Mutating a nanobody against an enterococcal PTS subunit IIA

The nanobody covers a patch of helices and adjoining loops on PTS sugar transporter subunit IIA from an unclassified Enterococcus. This surface mixes hydrophobic side chains with glutamates and glutamines. All structures and binding outcomes here are computed, and none has been tested by experiment.

Target sequence: MNKKIAIVTHGNLATGFESALKVLIGNQPDVELTAIPAYLEDNQDWKESLRDFFGTIDEEKLNIVFTDIYGGSVNQNTFVEYNEKPMTIITGINLPILMEILLTQFETVAEFTRGLAVIVENSRNQLKISKVEETEDDFFD

Starting nanobody: DVQLQASGGGSVQAGGSLRLSCVASQNIRSFWSMGWYRQVPGSQRERVALISLFAIYYAGSVEGRFTISRDNAKNSIYLQMNNLKPEDSAVYYCRARGRGIYWGQGTQVTVSS

Structure prediction before any mutation:
């Protein structure tokens, strides 16, 4: 399925993620990505951008909103605009979950939904204390 | 120019096992994903198993019976197929995705009842 994605964050974290994704995986032809930085002095209209994104939700696509802080004002405003539209909201994001979801072609919304808990868990596990791997013992992976 | 070599197909009775191998001509860490697809004549290829950057995916029809794995040192992925059924009979293809999309040659799997 093609993907329609917004990244919505406090400040330029959203555009920073967009920049990092372009470096790491390039432009993905099946992905429509919108970065929405909230609370910038030069972007007071971020809620309008969010509303415009919700107004263009496509039932034939995998529609996803990523937010920065669970329960924060950006995340809460996403739910106010949500209003039972066919989409998924994922919060507390990191670069691994963004890469996994942008790169993977899901055949159906049901396939995505079934896999999502594992994707979130594996992405969470990428936040760890960095250590030197020992070659005698199989502790990595 | 990436080359993928799939092998390990054959004939087996229902309930049996097979292990498919796919060897890449380059370091498989450079790919974003690798996977196994299968095709019955007259049908489209269907995804059977995918190993991505941070997750593994299976088709519902094979979940619990098939296991995808990778060995970076051998530039290879594998598909362990247990409890095979006649409906698993197909040509199996290895696929890698990075900057391009690459397909291996098919290997035939035939499961007799």

Numbering runs sequentially along each chain rather than following an antibody scheme. Mutations are always in the binder, and target residues are marked as such. Each design is made from, and compared with, the working design: the best so far, initially the starting nanobody.

Problem: Is Ser52Gly with Tyr57His deleterious to predicted binding?

Solution: Yes, it is predicted to be deleterious. Both CDR2 residues originally hydrogen-bond to target Glu100. Glycine has no hydroxyl and loses that bond. His57 keeps its own and still lies against target Thr104, Phe106 and Ile119, but no longer packs on the glutamate. Either loss could matter.

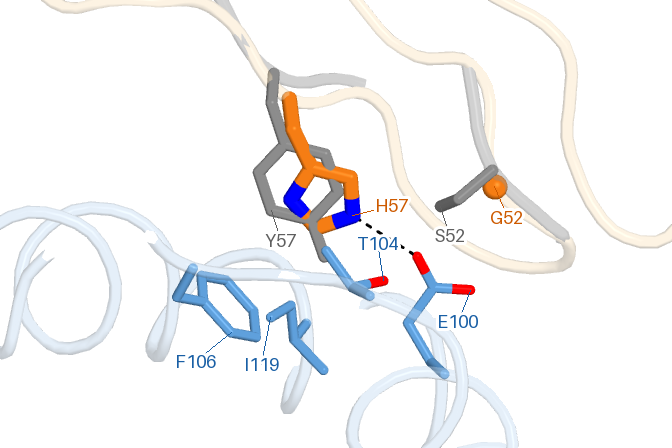
Ser52Gly and Tyr57His near target Glu100, Thr104 and Phe106, with old side chains gray, new ones orange and target residues blue. Throughout, dashed lines are the polar contacts of just the one model drawn; the description keeps to bonds found in a majority of the models.

Problem: Would the Trp32Phe, Ser52Gly variant be expected to bind better or worse than the working design?

Solution: Far worse, by prediction. No reliable complex emerges. Trp32, in CDR1, rests on target Ile25 and Leu103, and phenylalanine offers a smaller ring. That may compound the loss of the Ser52 hydroxyl.

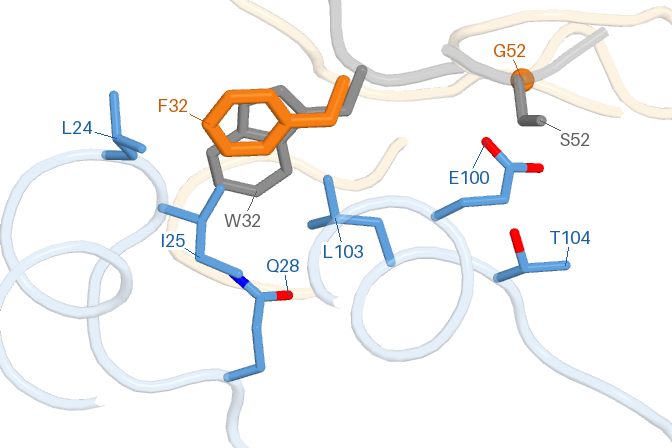
Trp32Phe and Ser52Gly beside target Ile25, Glu100 and Leu103.

Problem: Rate Leu50Ile with Tyr57Met as positive, negative or null for predicted affinity.

Solution: Strongly negative, most likely. The binder finds no dependable placement. Leu50 only grazes target Thr104, whereas Tyr57 supplies a ring and a hydrogen bond. Methionine replaces neither, although isoleucine's different branching could also contribute.

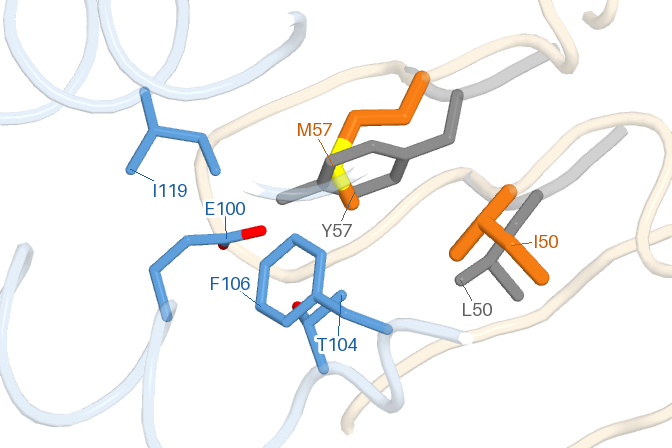
Leu50Ile and Tyr57Met near target Glu100, Thr104 and Phe106.

Problem: Are Tyr57Val and Arg97His together expected to harm binding?

Solution: Yes, severely in the prediction, which leaves the binding mode uncertain. Arg97, in CDR3, hydrogen-bonds to target Gln28 and the backbone of target Leu103. Histidine may be too short to do so, while valine removes the ring at 57.

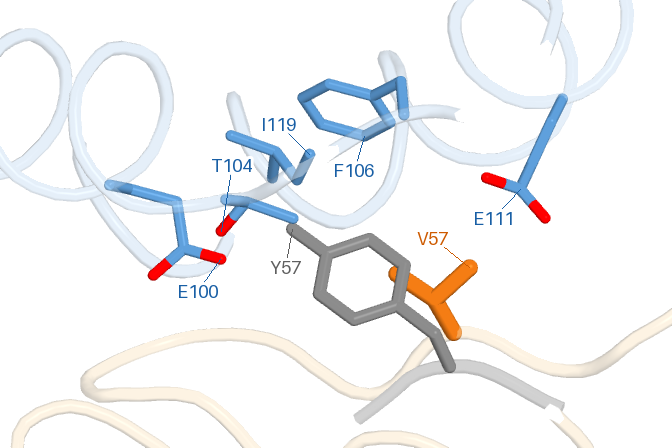
Tyr57Val among target Glu100, Thr104, Phe106 and Ile119.

Problem: Is the Arg29Phe, Arg97Lys variant predicted to bind better or worse?

Solution: Better, by prediction, and it becomes the working design. Lys97 keeps the bond to target Gln28, trades the backbone of target Leu103 for that of Leu102, and forms a salt bridge with target Asp30, despite the like charge of target Lys3 nearby. Position 29, in CDR1, has no lasting contact either way.

The binder also shifts. Phe31 settles on target Leu24 and Met99, and Ser33 on target Leu103, while Trp32 loses its packing and Tyr57 its hydrogen bond. The gain may owe something to this rearrangement.

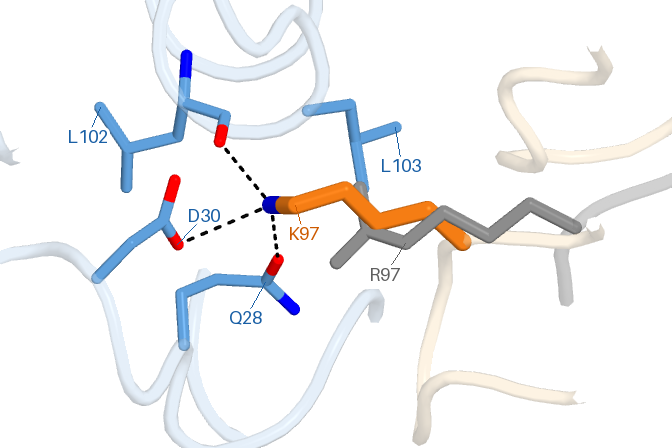
Arg97Lys beside target Gln28, Asp30, Leu102 and Leu103.

Problem: Is Ser33Gln with Tyr57Gly positive, negative or null for modelled affinity?

Solution: Most likely very negative. No convincing complex forms. Glycine removes the side chain covering target Thr104, Phe106 and Glu111, and glutamine may be too bulky where Ser33 meets target Leu103.

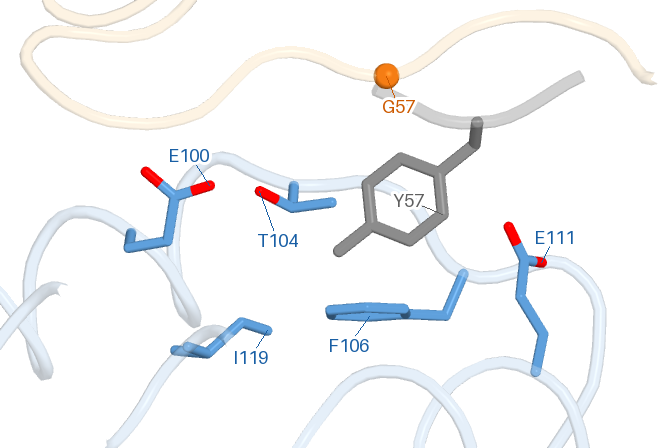
Tyr57Gly near target Thr104, Phe106 and Glu111.

Problem: Does the prediction make Ser33Asp with Tyr57His deleterious?

Solution: Yes, deleterious. Asp33 gains a hydrogen bond to target Thr104 but brings negative charge close to target Glu100, a plausible source of repulsion. His57 holds target Phe106 and Glu111 but lets go of Thr104. Binder Leu53 also loses its packing.

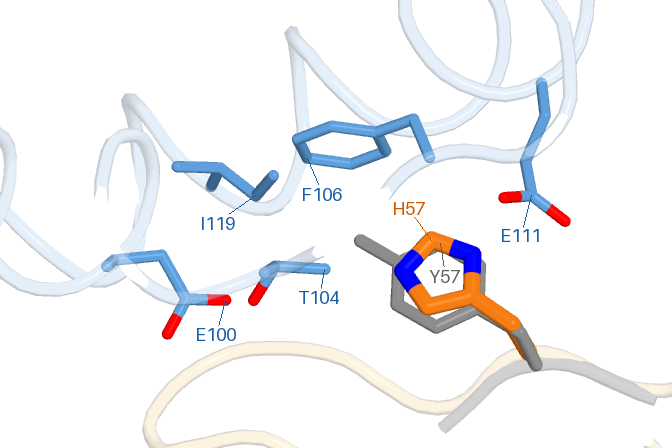
Tyr57His near target Thr104, Phe106 and Glu111.

Problem: Would Phe31Ser with Ser52Leu make predicted binding better or worse?

Solution: Much worse, with no trustworthy placement predicted. Serine cannot match the phenylalanine's hydrophobic cover of target Leu24 and Met99, and a leucine side chain cannot hydrogen-bond to target Glu100. Their separate costs are unknown.

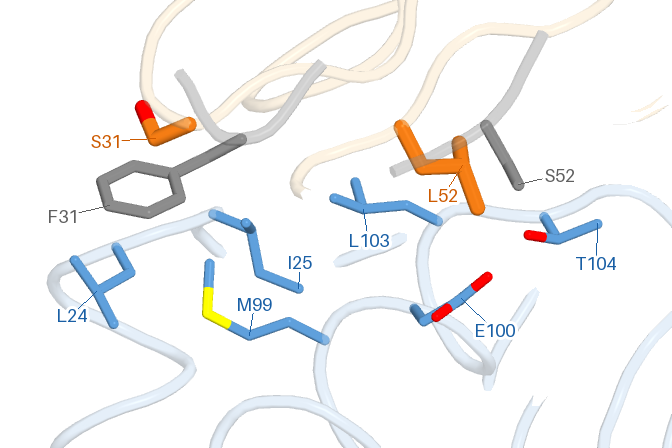
Phe31Ser and Ser52Leu beside target Leu24, Met99 and Glu100.

Problem: Rate Phe54Val with Tyr57Phe as positive, negative or null for computed affinity.

Solution: Null, most likely, so the working design stays. Phe54, in CDR2, spreads over target Pro96, Glu100, Asn122, Ser123 and Gln126. Valine packs only against target Val118 and Asn122, but keeps the backbone bond to target Glu100. Phe57 exchanges target Thr104 for Gly115. Both mutations may be tolerated, or their effects may cancel.

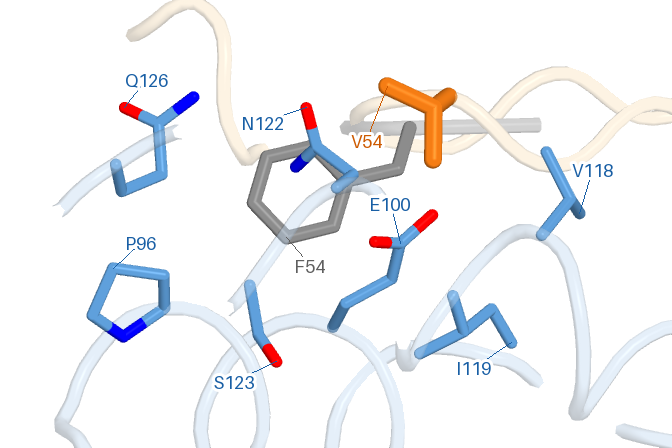
Phe54Val among target Pro96, Glu100, Val118 and Asn122.

Problem: Is the combination of Phe31Met, Gly98Met and Arg99Glu predicted to be deleterious?

Solution: Yes, strongly. Met31 loses the hold on target Leu24 and Met99. In CDR3, Met98 preserves the backbone bond to target Gln28, but Glu99 loses arginine's hydrogen bonds to the backbone of target Lys22 and Val23. Backbone carbonyls need a donor, which a carboxylate lacks, so this may explain part of the drop.

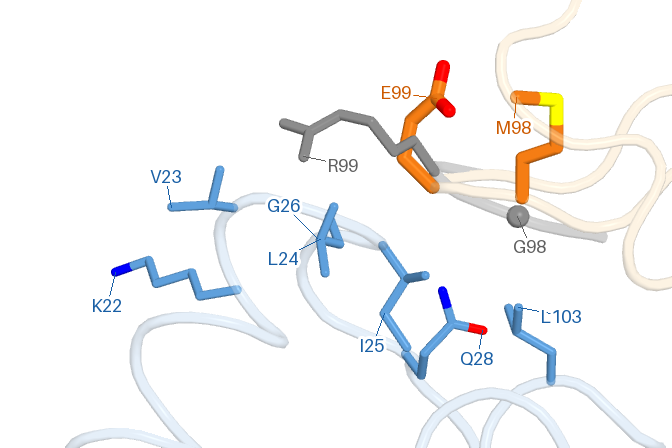
Gly98Met and Arg99Glu near target Lys22, Val23, Ile25 and Gln28.

Problem: Should the Ser52Asn, Leu53Ile variant bind better or worse in the model?

Solution: Worse than the working design, as modelled. Asn52 bonds to target Thr104 instead of Glu100. Neighboring Ile53 keeps its backbone bond to target Glu100, but packs only on target Met99, where leucine also covers Glu100 and Leu103. Binder Lys97 loses both its bonds to target Gln28 and Leu102, so the cost may extend beyond CDR2.

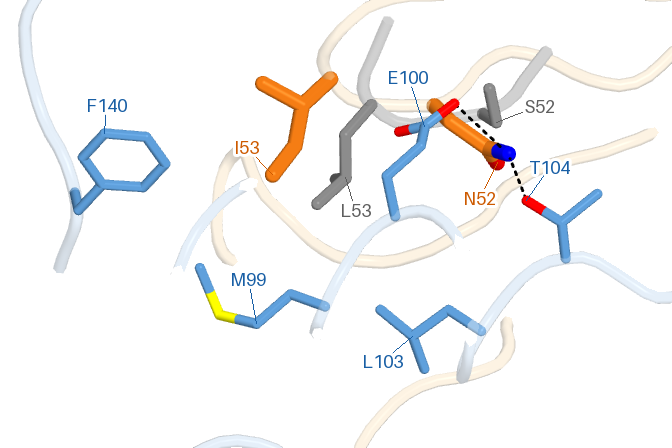
Ser52Asn and Leu53Ile beside target Met99, Glu100, Leu103 and Thr104.

Problem: Are Phe29Arg, Leu53Tyr and Tyr57Phe together positive, negative or null for predicted affinity?

Solution: Positive, most likely, and all three pass into the working design. The restored Arg29 forms a salt bridge with target Asp141. Tyr53 retains only the backbone bond to target Glu100, and Phe57 lies on target Phe106, Glu111 and Gly115. Binder Phe31 and Ser33 lose their packing, but Trp32 now covers target Met99 and Glu100 and hydrogen-bonds to the latter. No single mutation can take the credit.

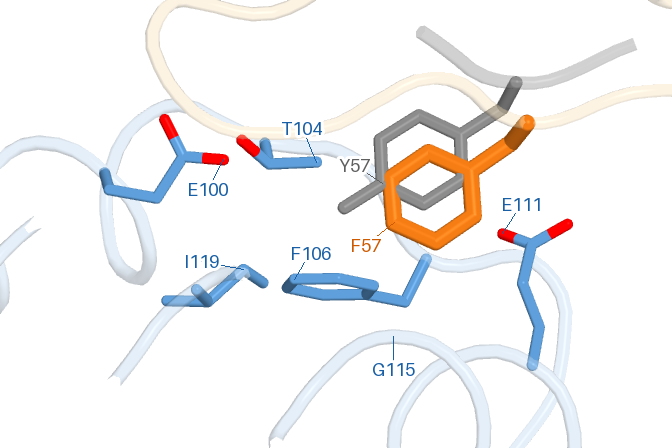
Tyr57Phe among target Phe106, Glu111 and Gly115.

Problem: Is Arg29Ser with Tyr53Gly and Phe54Leu expected to be deleterious?

Solution: Yes, markedly so, and the predicted placement becomes unreliable. Serine cannot form the salt bridge to target Asp141, leucine shrinks the broad Phe54 contact, and glycine may loosen the backbone that bonds to target Glu100. Since valine at 54 appears in a neutral design, ring loss alone is a doubtful explanation.

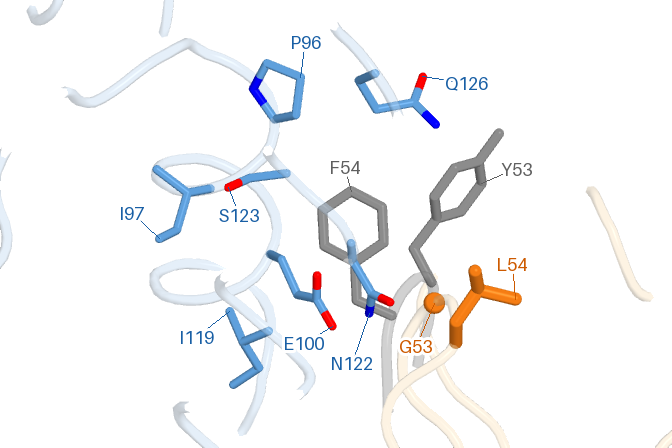
Tyr53Gly and Phe54Leu near target Pro96, Glu100, Asn122 and Gln126.

Problem: Would the Tyr53Asn, Lys97Arg variant be predicted to bind better or worse?

Solution: Better, in the prediction, and this is now the working design. Asn53 gives up the backbone bond and only brushes target Glu100. Arg97 keeps lysine's contacts with target Gln28 and Leu103, and adds a salt bridge to target Asp30 and a bond to the backbone of target Leu102, though it approaches target Lys3. Binder Ser33, Arg95 and Gly98 gain hydrogen bonds too. Arginine's multiple donors may help, but its effect is not isolated.

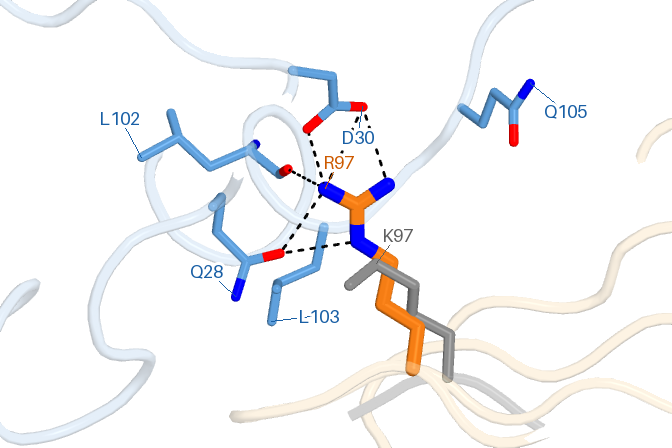
Lys97Arg beside target Gln28, Asp30, Leu102 and Leu103.

Problem: Rate Trp32Gly with Arg99Gly as positive, negative or null for expected affinity.

Solution: Negative, most likely. Trp32 packs across target Met99, Glu100 and Leu103 and bonds to the glutamate. Arg99 rests on target Ile25 and bonds to target Lys22, Val23 and Gln28. The glycines keep only glancing contacts, and a new backbone bond from Asn53 to target Glu100 apparently cannot compensate.

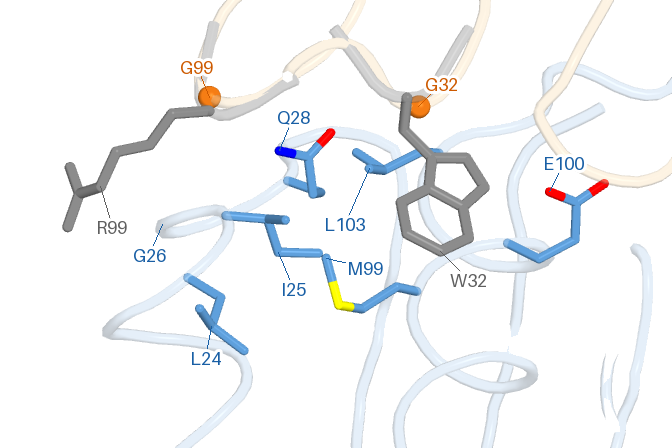
Trp32Gly and Arg99Gly near target Ile25, Gln28, Met99, Glu100 and Leu103.

Problem: Is Leu50Val with Gly98Tyr deleterious to modelled binding?

Solution: Yes, the predicted loss is large. The shorter Val50 no longer reaches target Thr104. Tyr98 keeps the backbone bond to target Gln28 and even adds packing on target Ile25 and Leu103, so the contacts do not fully explain the drop.

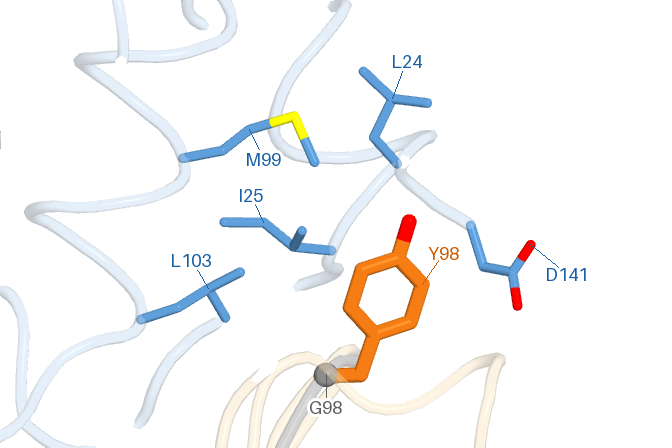
Gly98Tyr near target Leu24, Ile25 and Leu103.

The best design overall is the one produced by Tyr53Asn with Lys97Arg. Positions 29 and 97 have returned to arginine, so it differs from the start only by Leu53Asn and Tyr57Phe. It is predicted to bind far better than the start, with a confidently modelled interface.

Final nanobody: DVQLQASGGGSVQAGGSLRLSCVASQNIRSFWSMGWYRQVPGSQRERVALISNFAIFYAGSVEGRFTISRDNAKNSIYLQMNNLKPEDSAVYYCRARGRGIYWGQGTQVTVSS

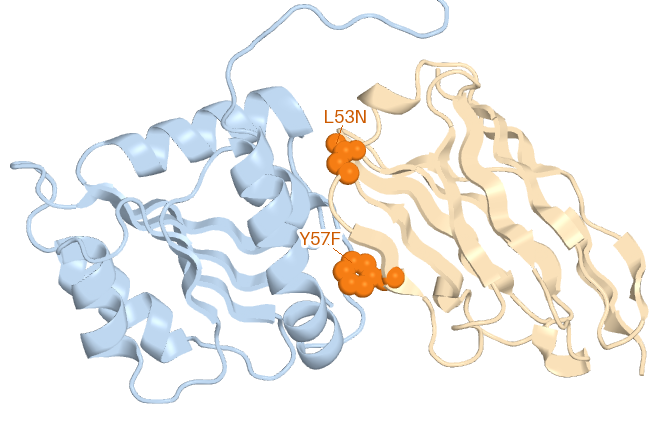
The whole final complex, with the target pale blue, the binder pale orange and side chains that differ from the start as orange spheres.

The predictions favor a binder that surrounds target Glu100 with hydrogen bonds, here from Trp32, Ser52 and the backbone of Phe54, while Trp32 and Phe54 cover the neighboring helical surface. Position 57 appears to suit a six-membered aromatic ring against target Phe106, with no need for a hydroxyl. Position 53 accepts quite different side chains.

They also favor long, positively charged donors: arginine or lysine at 97 for target Gln28 and Asp30, Arg99 for the backbone of target Lys22 and Val23, and framework Arg47 for target Glu111. Binder Tyr37 and Arg95 add bonds to target Gln105.

The predictions argue against a nonaromatic residue at 57, negative charge at 33 or 99, and replacing Trp32, Leu50, Ser52 or Gly98. These cautions are inferences, since every design changes several residues at once.